Target, an OB-fold nucleic acid binding domain-containing protein from Paracoccaceae: MKKAILTSLSLAFPGMAFANLTIADLQPETQVTISGIVDRITDEDTFVLRDDSGEVEIYLGPNLVPVAVGSAVTVSGIVDDGLKLEIYAQSLETSEGETFTFQHDYN

Starting binder, a nanobody (VHH): QVQLVESGGGLVQAGGSLRLSCTASGYSLRYFRMAWYRQAPGKERELVAAIGRLGSTKYADSVKGRFTISRDNTKNTVSLQMDSLKPEDTAVYYCNARIYDVENFTPLDFWGQGTQVTVSS

Computed backbone of the complex, before any changes:
Amino acid sequence: MKKAILTSLSLAFPGMAFANLTIADLQPETQVTISGIVDRITDEDTFVLRDDSGEVEIYLGPNLVPVAVGSAVTVSGIVDDGLKLEIYAQSLETSEGETFTFQHDYN
Amino acid sequence: QVQLVESGGGLVQAGGSLRLSCTASGYSLRYFRMAWYRQAPGKERELVAAIGRLGSTKYADSVKGRFTISRDNTKNTVSLQMDSLKPEDTAVYYCNARIYDVENFTPLDFWGQGTQVTVSS
């Protein structure tokens, strides 16, 4: 595979913002922070996040989706290693600044 | 913690079929990405097939069109149907369950003890 981390590397120049990671740039088994709109809720613990480049499933472990469809959110987590990628979310922040943290404990 | 028990291995003629099964206890498999790996003598363990939490599948090039991975979350099982078997498929096959430790950003893997598949020419 051609350099898969090209889009996740930010060139740090004085006075320049870091490039924002998009859904199309996601690479398997990487730690990510991405923003988008909640497009749909597919299960009690899973929703689809969309940006201009695509969509990705967001998995919250055994935790309920705390936001509504249409919410603007920023998600931090780890991308899985599947053919169709999904993100195991550690945390989610709304545009109003509310933060949710998820534990992935299974009993 | 999750415990995985494989079954279905054995000796089979080239061109034959086997179905491997992996049953989990301790946790629901619904939360895990599941996979089969194999290891032949003198070789590294390699991915054979994987199936995500939501059913998407991935196969090694060497088995595409011959092997089918499936999961049944109600029975807490994952299966590997192996058709058109070749001598080069001979290996120990391992069931794998993977989830992510989101606090440390690392994968957590659980393994079965393996089941031998031997394909005679």

The site was an acidic surface of strands and loops, with the target's Ile78, Tyr88 and Tyr106 offering nonpolar packing. The starting binder's Arg30, Arg33, Arg53 and Arg98 formed salt bridges with target carboxylates, while CDR3 laid Ile99, Tyr100, Val102 and Phe105 against the surface. All structures and binding effects described here were computed, not measured. Residues are numbered sequentially along each chain, not by an antibody scheme.

## Design 1: Tyr31Leu

Under Tyr31Leu, predicted affinity for the target went down relative to the starting binder. The CDR1 tyrosine had only grazed the target's Asp45, Tyr59 and Tyr88, yet the leucine variant could not be placed reliably. Such light contacts did not explain the loss, and the edit was dropped.

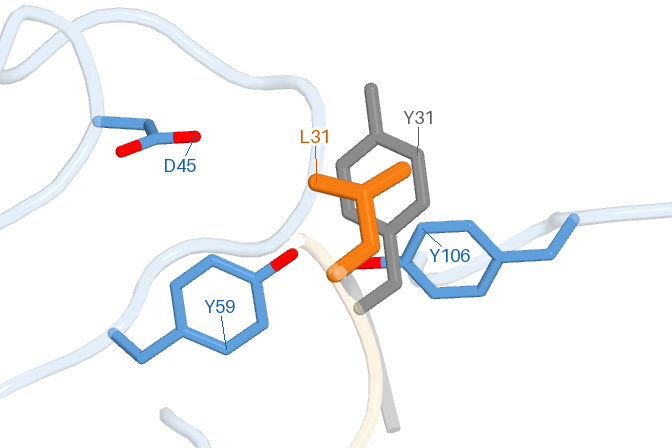
Tyr31Leu, with the old side chain in gray, the new one in orange and the target's Asp45, Tyr59 and Tyr106 in blue. The close-ups each come from a single predicted structure, whose polar contacts are dashed; the text goes by what most predictions agree on, which may be fewer bonds.

## Design 2: Gly52Ser

With Gly52Ser, the binder was predicted to bind the target better. The CDR2 glycine had made no steady contact, and serine only brushed the target's Asp80 and Gly82. Nearby, however, binder Leu54 gained packing on target Glu86, and binder Ser56 gained a hydrogen bond to the backbone of target Lys84. Serine, being less flexible than glycine, may have settled the loop. This became the best design so far.

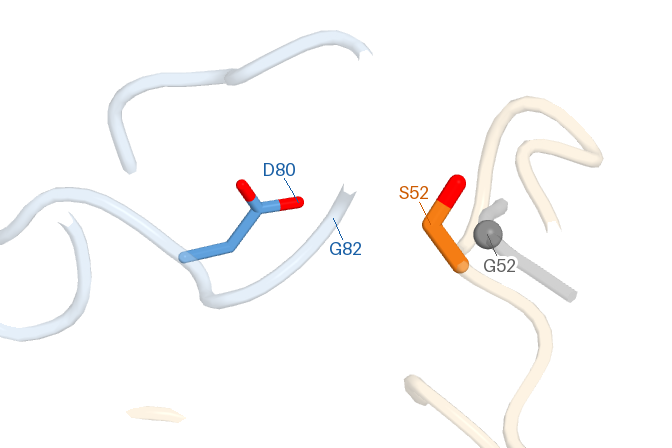
Gly52Ser beside the target's Asp80 and Gly82.

## Design 3: Tyr100Lys

For the Tyr100Lys variant, the computed result was a large loss relative to the best design so far. The CDR3 tyrosine had hydrogen-bonded to the target's Glu29 and Asp81 and packed on its Glu29, Ile78, Asp80 and Tyr88. With lysine, no dependable complex emerged. A positive charge apparently could not replace a ring that offered both a broad face and a hydroxyl, even among acidic residues.

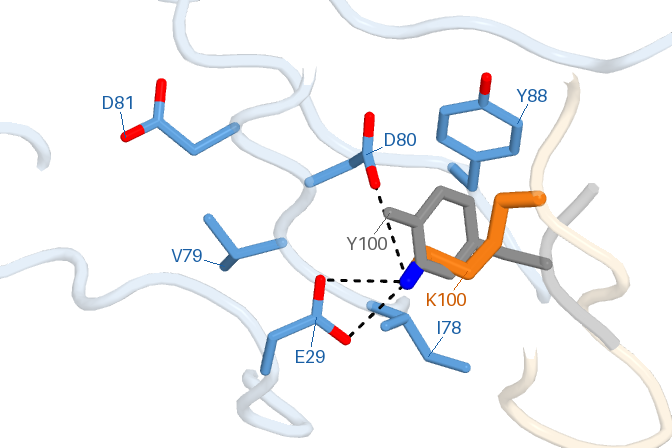
Tyr100Lys among the target's Glu29, Ile78, Asp80, Asp81 and Tyr88.

## Design 4: Arg33Ile

As a variant of the best design so far, Arg33Ile was a much weaker predicted binder. The CDR1 arginine had formed a salt bridge with the target's Asp81, which isoleucine cannot do, and the variant's position on the target was uncertain. In this background the charge pair seemed to help hold the binder in place.

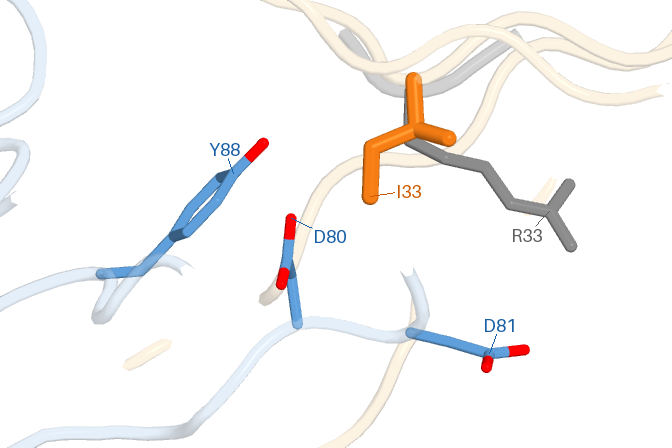
Arg33Ile with the target's Asp80, Asp81 and Tyr88.

## Design 5: Tyr31Leu and Arg53Lys

Tyr31Leu and Arg53Lys together appeared strongly unfavorable to predicted binding. In the best design so far, binder Tyr31 rested on target Tyr106, while Arg53 in CDR2 packed on target Tyr59 and formed a salt bridge with target Glu86. The variant had no reliable binding geometry. Lysine keeps the charge but lacks arginine's flat guanidinium group; its effect could not be separated from that of Tyr31Leu, which had already been unfavorable alone.

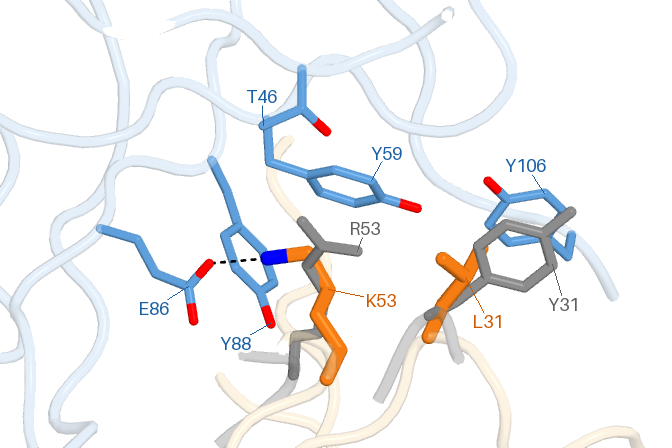
Arg53Lys and Tyr31Leu with the target's Tyr59, Glu86, Tyr88 and Tyr106.

## Design 6: Tyr27Leu and Thr106Ser

Once Tyr27Leu and Thr106Ser were introduced, the binder became far weaker in the prediction. Its Tyr27, in CDR1, had packed on the target's Tyr106 and Asn107, whereas its Thr106, in CDR3, had scarcely reached the target's Ile78. The variant could not be positioned with confidence. Loss of the aromatic packing was a plausible cause, but neither edit was tested alone.

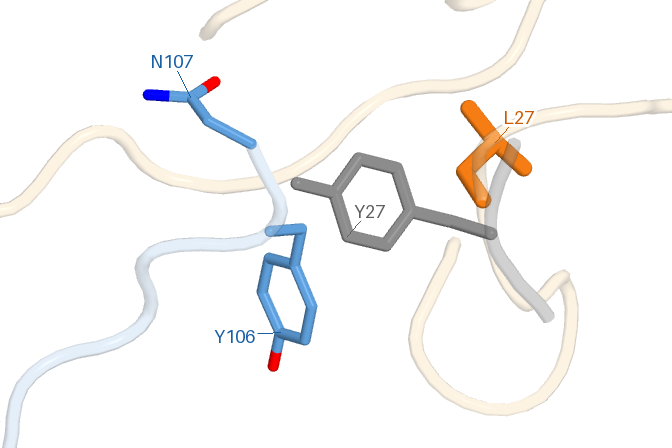
Tyr27Leu near the target's Tyr106 and Asn107, with the variant laid onto the earlier design's pose.

## Design 7: Ser56Asp

Under Ser56Asp, computed affinity fell. The CDR2 serine had hydrogen-bonded to the backbone of the target's Leu83 and Lys84; aspartate kept those bonds and also packed on both residues. The contacts therefore did not account for the result. An added negative charge may have been unwelcome on so acidic a target, even beside a lysine.

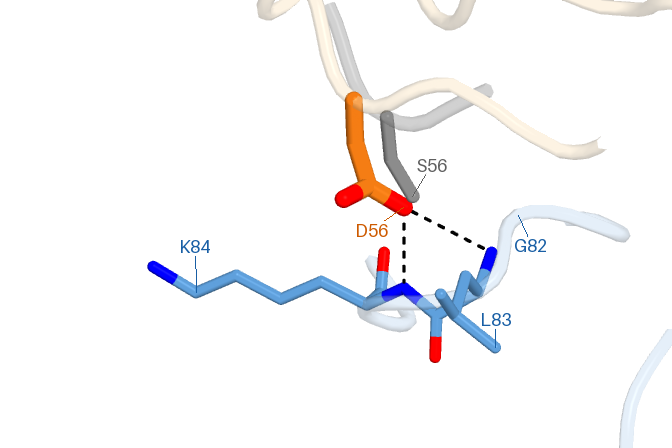
Ser56Asp against the target's Gly82, Leu83 and Lys84.

## Design 8: Ser52Leu and Val102Ile

With Ser52Leu and Val102Ile, the binder was expected to bind much worse. Binder Ser52 had lain just within reach of target Asp80 and Gly82, and Val102 in CDR3 had packed on target Tyr88, Ala89, Gln90 and His104. No convincing complex was obtained. Both edits added bulk, so crowding at either position was possible.

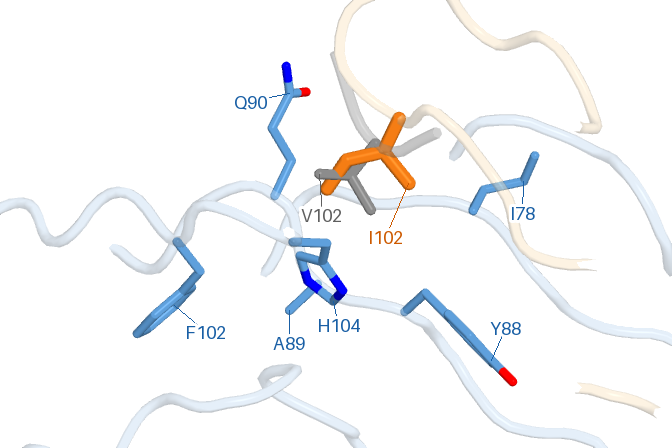
Val102Ile with the target's Tyr88, Ala89, Gln90 and His104.

## Design 9: Ser56Asp and Phe105Tyr

For Ser56Asp combined with Phe105Tyr, the modelled result was a loss relative to the best design so far. This time the aspartate packed on target Lys84 without the serine's backbone hydrogen bonds. In CDR3, tyrosine kept the phenylalanine's packing on target Gln31, Gly77 and Ile78 but lost that on Gln90. Because Ser56Asp had been unfavorable alone, the effect of the added hydroxyl remained unclear.

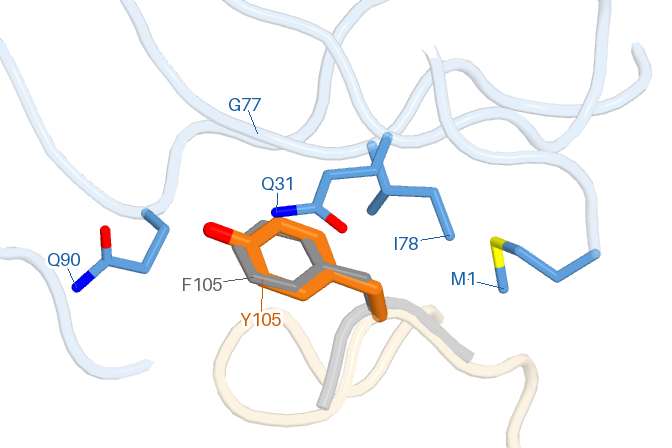
Phe105Tyr with the target's Gln31, Gly77, Ile78 and Gln90.

## Design 10: Tyr27His and Val102Ser

The variant carrying Tyr27His and Val102Ser was a far weaker predicted binder, and its placement was unresolved. Histidine offered a smaller, more polar ring where tyrosine had met the target's Tyr106 and Asn107. Serine removed the methyl groups that valine had presented around the target's Tyr88 and His104. Either loss of nonpolar surface could have been responsible.

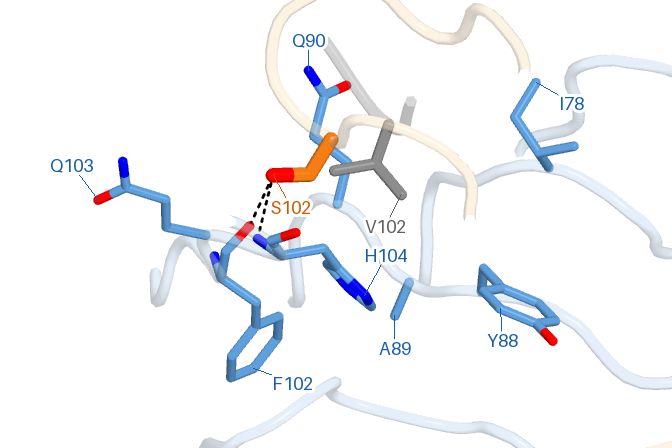
Val102Ser with the target's Tyr88, Ala89, Gln90 and His104.

## Design 11: Leu29Ile and Ile99Met

Leu29Ile and Ile99Met, placed together in the best design so far, appeared favorable to predicted binding. Binder position 29, in CDR1, made no steady target contact with either side chain. In CDR3, Ile99 had packed on the target's Tyr106, and the longer, more flexible methionine reached its His104 as well. This comparison alone could not divide the credit. Both edits were carried forward in the new best design so far.

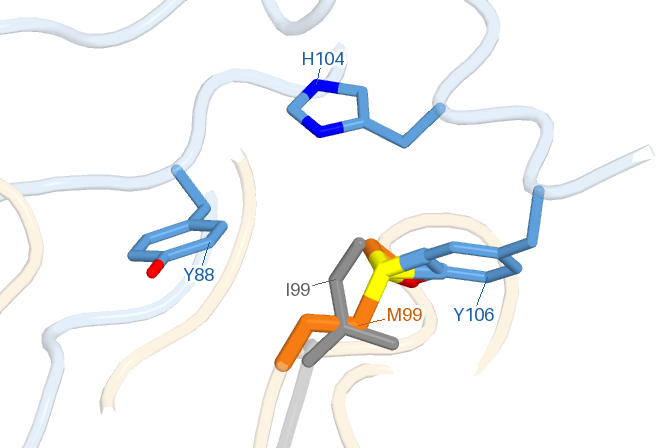
Ile99Met with the target's Tyr88, His104 and Tyr106.

## Design 12: Met99Ile

Once Met99Ile was introduced, the binder became weaker in the model. Isoleucine packed on the target's Tyr88 and Tyr106 but lost His104, and new packing of binder Ser56 on target Lys84 did not compensate. Because binder Ile29 stayed in place, this reversal isolated a benefit of methionine, probably its reach toward His104. Met99 was retained.

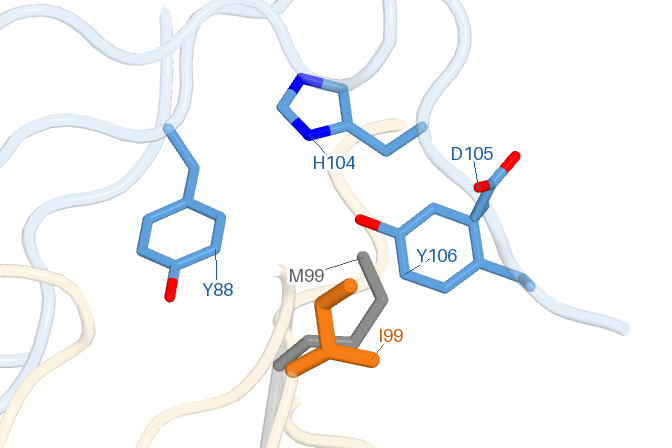
Met99Ile with the target's Tyr88, His104 and Tyr106.

## Design 13: Val102Phe

Under Val102Phe, predicted affinity decreased. Phenylalanine kept the valine's contacts and extended to the target's Gly77 and Ile78. However, binder Phe105 lost its packing on target Gly77 and Gln90, and binder Tyr100 lost its hydrogen bond to the backbone of target Asp81. The larger ring seemed to gain its contacts at the expense of its CDR3 neighbors.

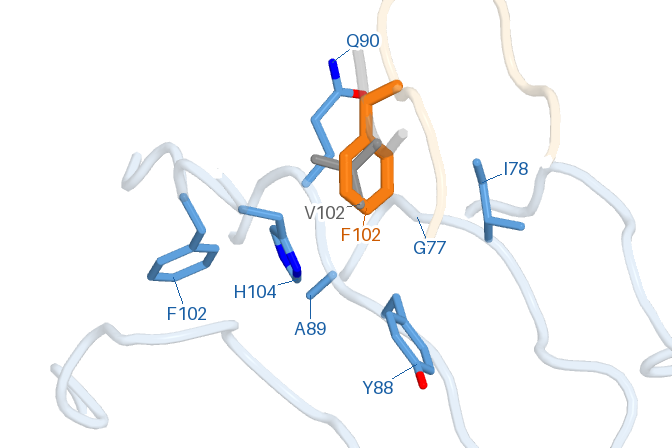
Val102Phe with the target's Gly77, Ile78, Tyr88, Gln90 and His104.

## Design 14: Val102Thr

With Val102Thr, the binder was predicted to bind far worse. Threonine still packed on the target's Gln90 and His104, and its backbone hydrogen-bonded to Gln90, but packing on Tyr88 and Ala89 disappeared. Elsewhere, binder Tyr27 lost target Asn107, while binder Ser56 gained target Lys84. Threonine is close to valine in shape, so the result suggested that this position needed nonpolar character as well as modest size.

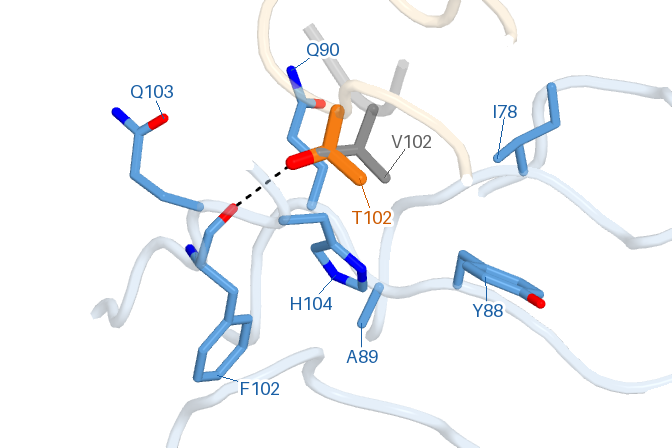
Val102Thr with the target's Tyr88, Ala89, Gln90 and His104.

## Design 15: Thr57Phe and Val102Glu

For Thr57Phe with Val102Glu, the computed result was a large loss, with no trustworthy arrangement of the complex. Thr57 in CDR2 had only skimmed the target's Leu83. Glutamate put a charge where valine had packed around the target's Tyr88, a poor match if that spot preferred nonpolar groups. The bulky Phe57 could also have contributed.

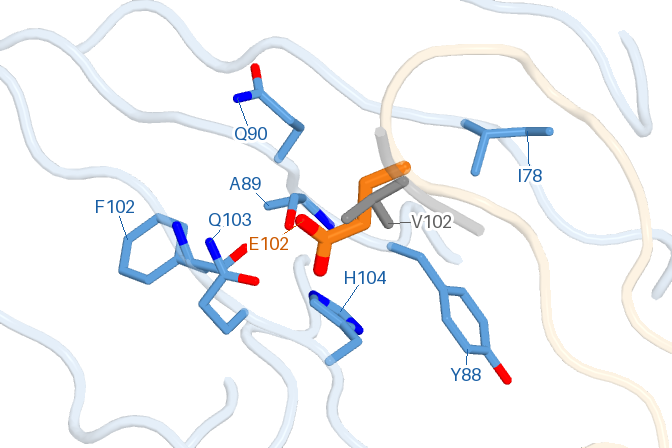
Val102Glu near the target's Tyr88, Gln90 and His104, with the variant laid onto the earlier design's pose.

## Design 16: Leu54His

As a variant of the best design so far, Leu54His was a much weaker predicted binder. The CDR2 leucine had packed on the target's Glu57 and Glu86, and histidine hydrogen-bonded to both instead. Meanwhile, binder Ser56 and Lys58 lost their hydrogen bonds to the backbone of target Lys84 and Asp81, respectively. The new polar contacts apparently did not repay the lost packing and the disturbance along CDR2.

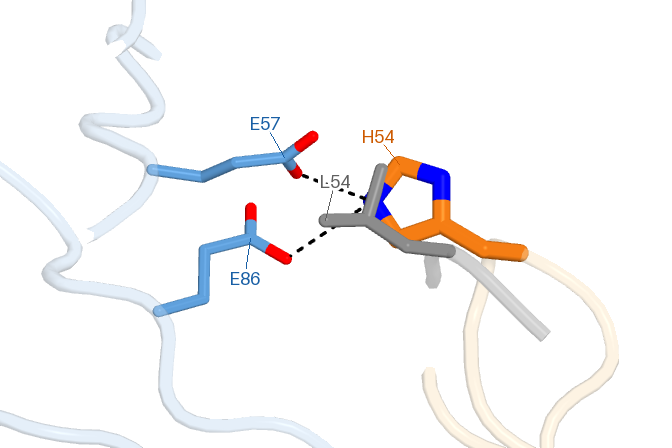
Leu54His with the target's Glu57 and Glu86.

## Design 17: Phe105Ser

Phe105Ser appeared highly unfavorable to modelled binding. The CDR3 phenylalanine had covered the target's Gln31, Gly77, Ile78 and Gln90, and without it the binder found no well-defined position. Serine was probably too small and polar to cover this patch.

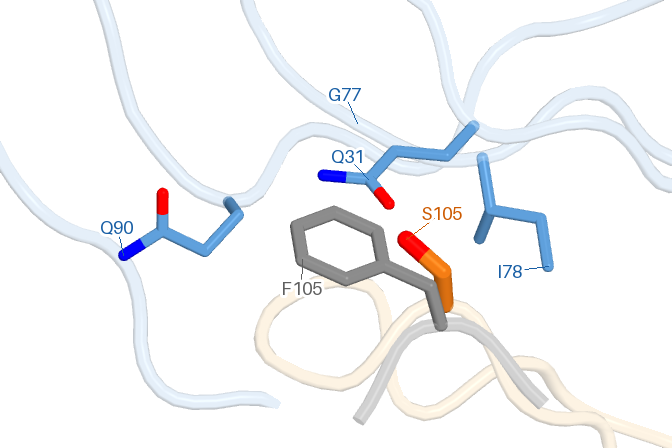
Phe105Ser near the target's Gln31, Gly77, Ile78 and Gln90, with the variant laid onto the earlier design's pose.

## Design 18: Arg33Ile

Once Arg33Ile was introduced into the best design so far, the binder became a tighter predicted binder. The salt bridge to target Asp81 was lost, but the binder shifted and isoleucine packed on target Gly82 and Leu83. Binder Arg30 gained a salt bridge with target Glu44, and binder Lys58 gained packing on target Leu83. Binder Leu54 moved from target Glu57 and Glu86 to Asp43, and binder Tyr27 lost target Asn107.

The same edit had been strongly unfavorable in Design 4, before Leu29Ile and Ile99Met were present. Those edits may have made the shifted arrangement accessible, although the contacts did not show how. Arg33Ile was kept.

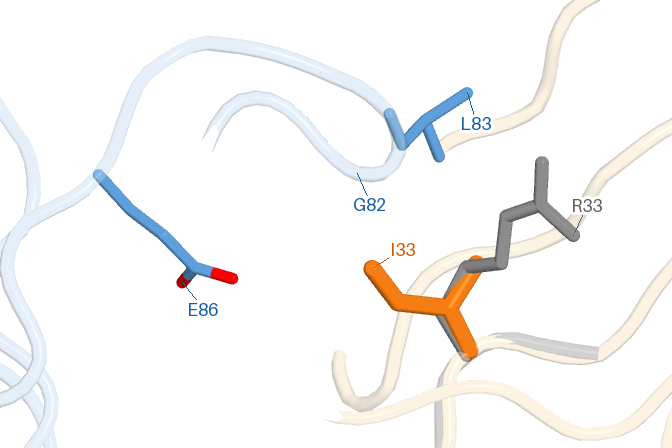
Arg33Ile with the target's Gly82, Leu83 and Glu86, with the old binder laid onto the new pose.

## Final design and target preferences

Design 18 was the best overall. It carried Leu29Ile, Arg33Ile, Gly52Ser and Ile99Met, had a confidently modelled interface and was predicted to bind far better than the starting binder.

Final binder: QVQLVESGGGLVQAGGSLRLSCTASGYSIRYFIMAWYRQAPGKERELVAAISRLGSTKYADSVKGRFTISRDNTKNTVSLQMDSLKPEDTAVYYCNARMYDVENFTPLDFWGQGTQVTVSS

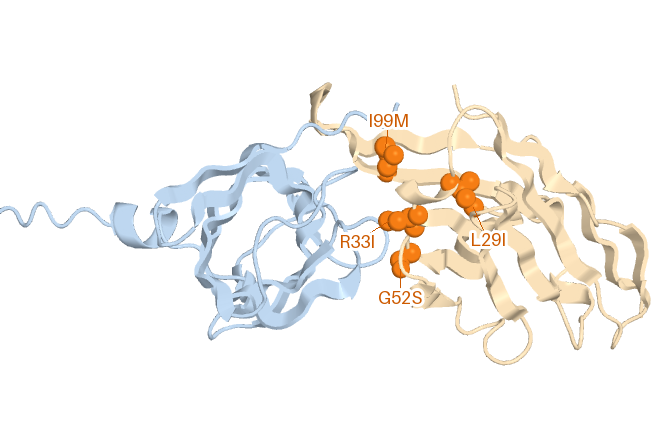
The whole final complex, with the target in pale blue, the binder in pale orange and side chains that differ from the start as orange spheres.

The predictions favored a hydrophobic and aromatic CDR3. They supported methionine at binder position 99 against target Tyr106, tyrosine at 100 across target Glu29, Ile78, Asp80 and Tyr88, a small nonpolar valine at 102 against target Tyr88, Gln90 and His104, and a large ring at 105 on target Ile78.

In CDR1 and CDR2, they favored the binder's Tyr31, finally on target Pro62 and Tyr106, along with Ser52 and a nonpolar Leu54. Isoleucine at 33, against target Gly82 and Leu83, was favored only in the later background. The binder's Arg30, Arg53 and Arg98 paired with target Glu44, Glu86 and Asp80, respectively, although none was tested alone.

The predictions argued against trading the binder's packing for polarity or charge at 54, 100, 102 or 105, placing a bulky ring at 102, or putting aspartate at 56. Despite the target's acidity, they favored well-fitted nonpolar side chains, supported by arginine salt bridges, over extra contacts that displaced their neighbors.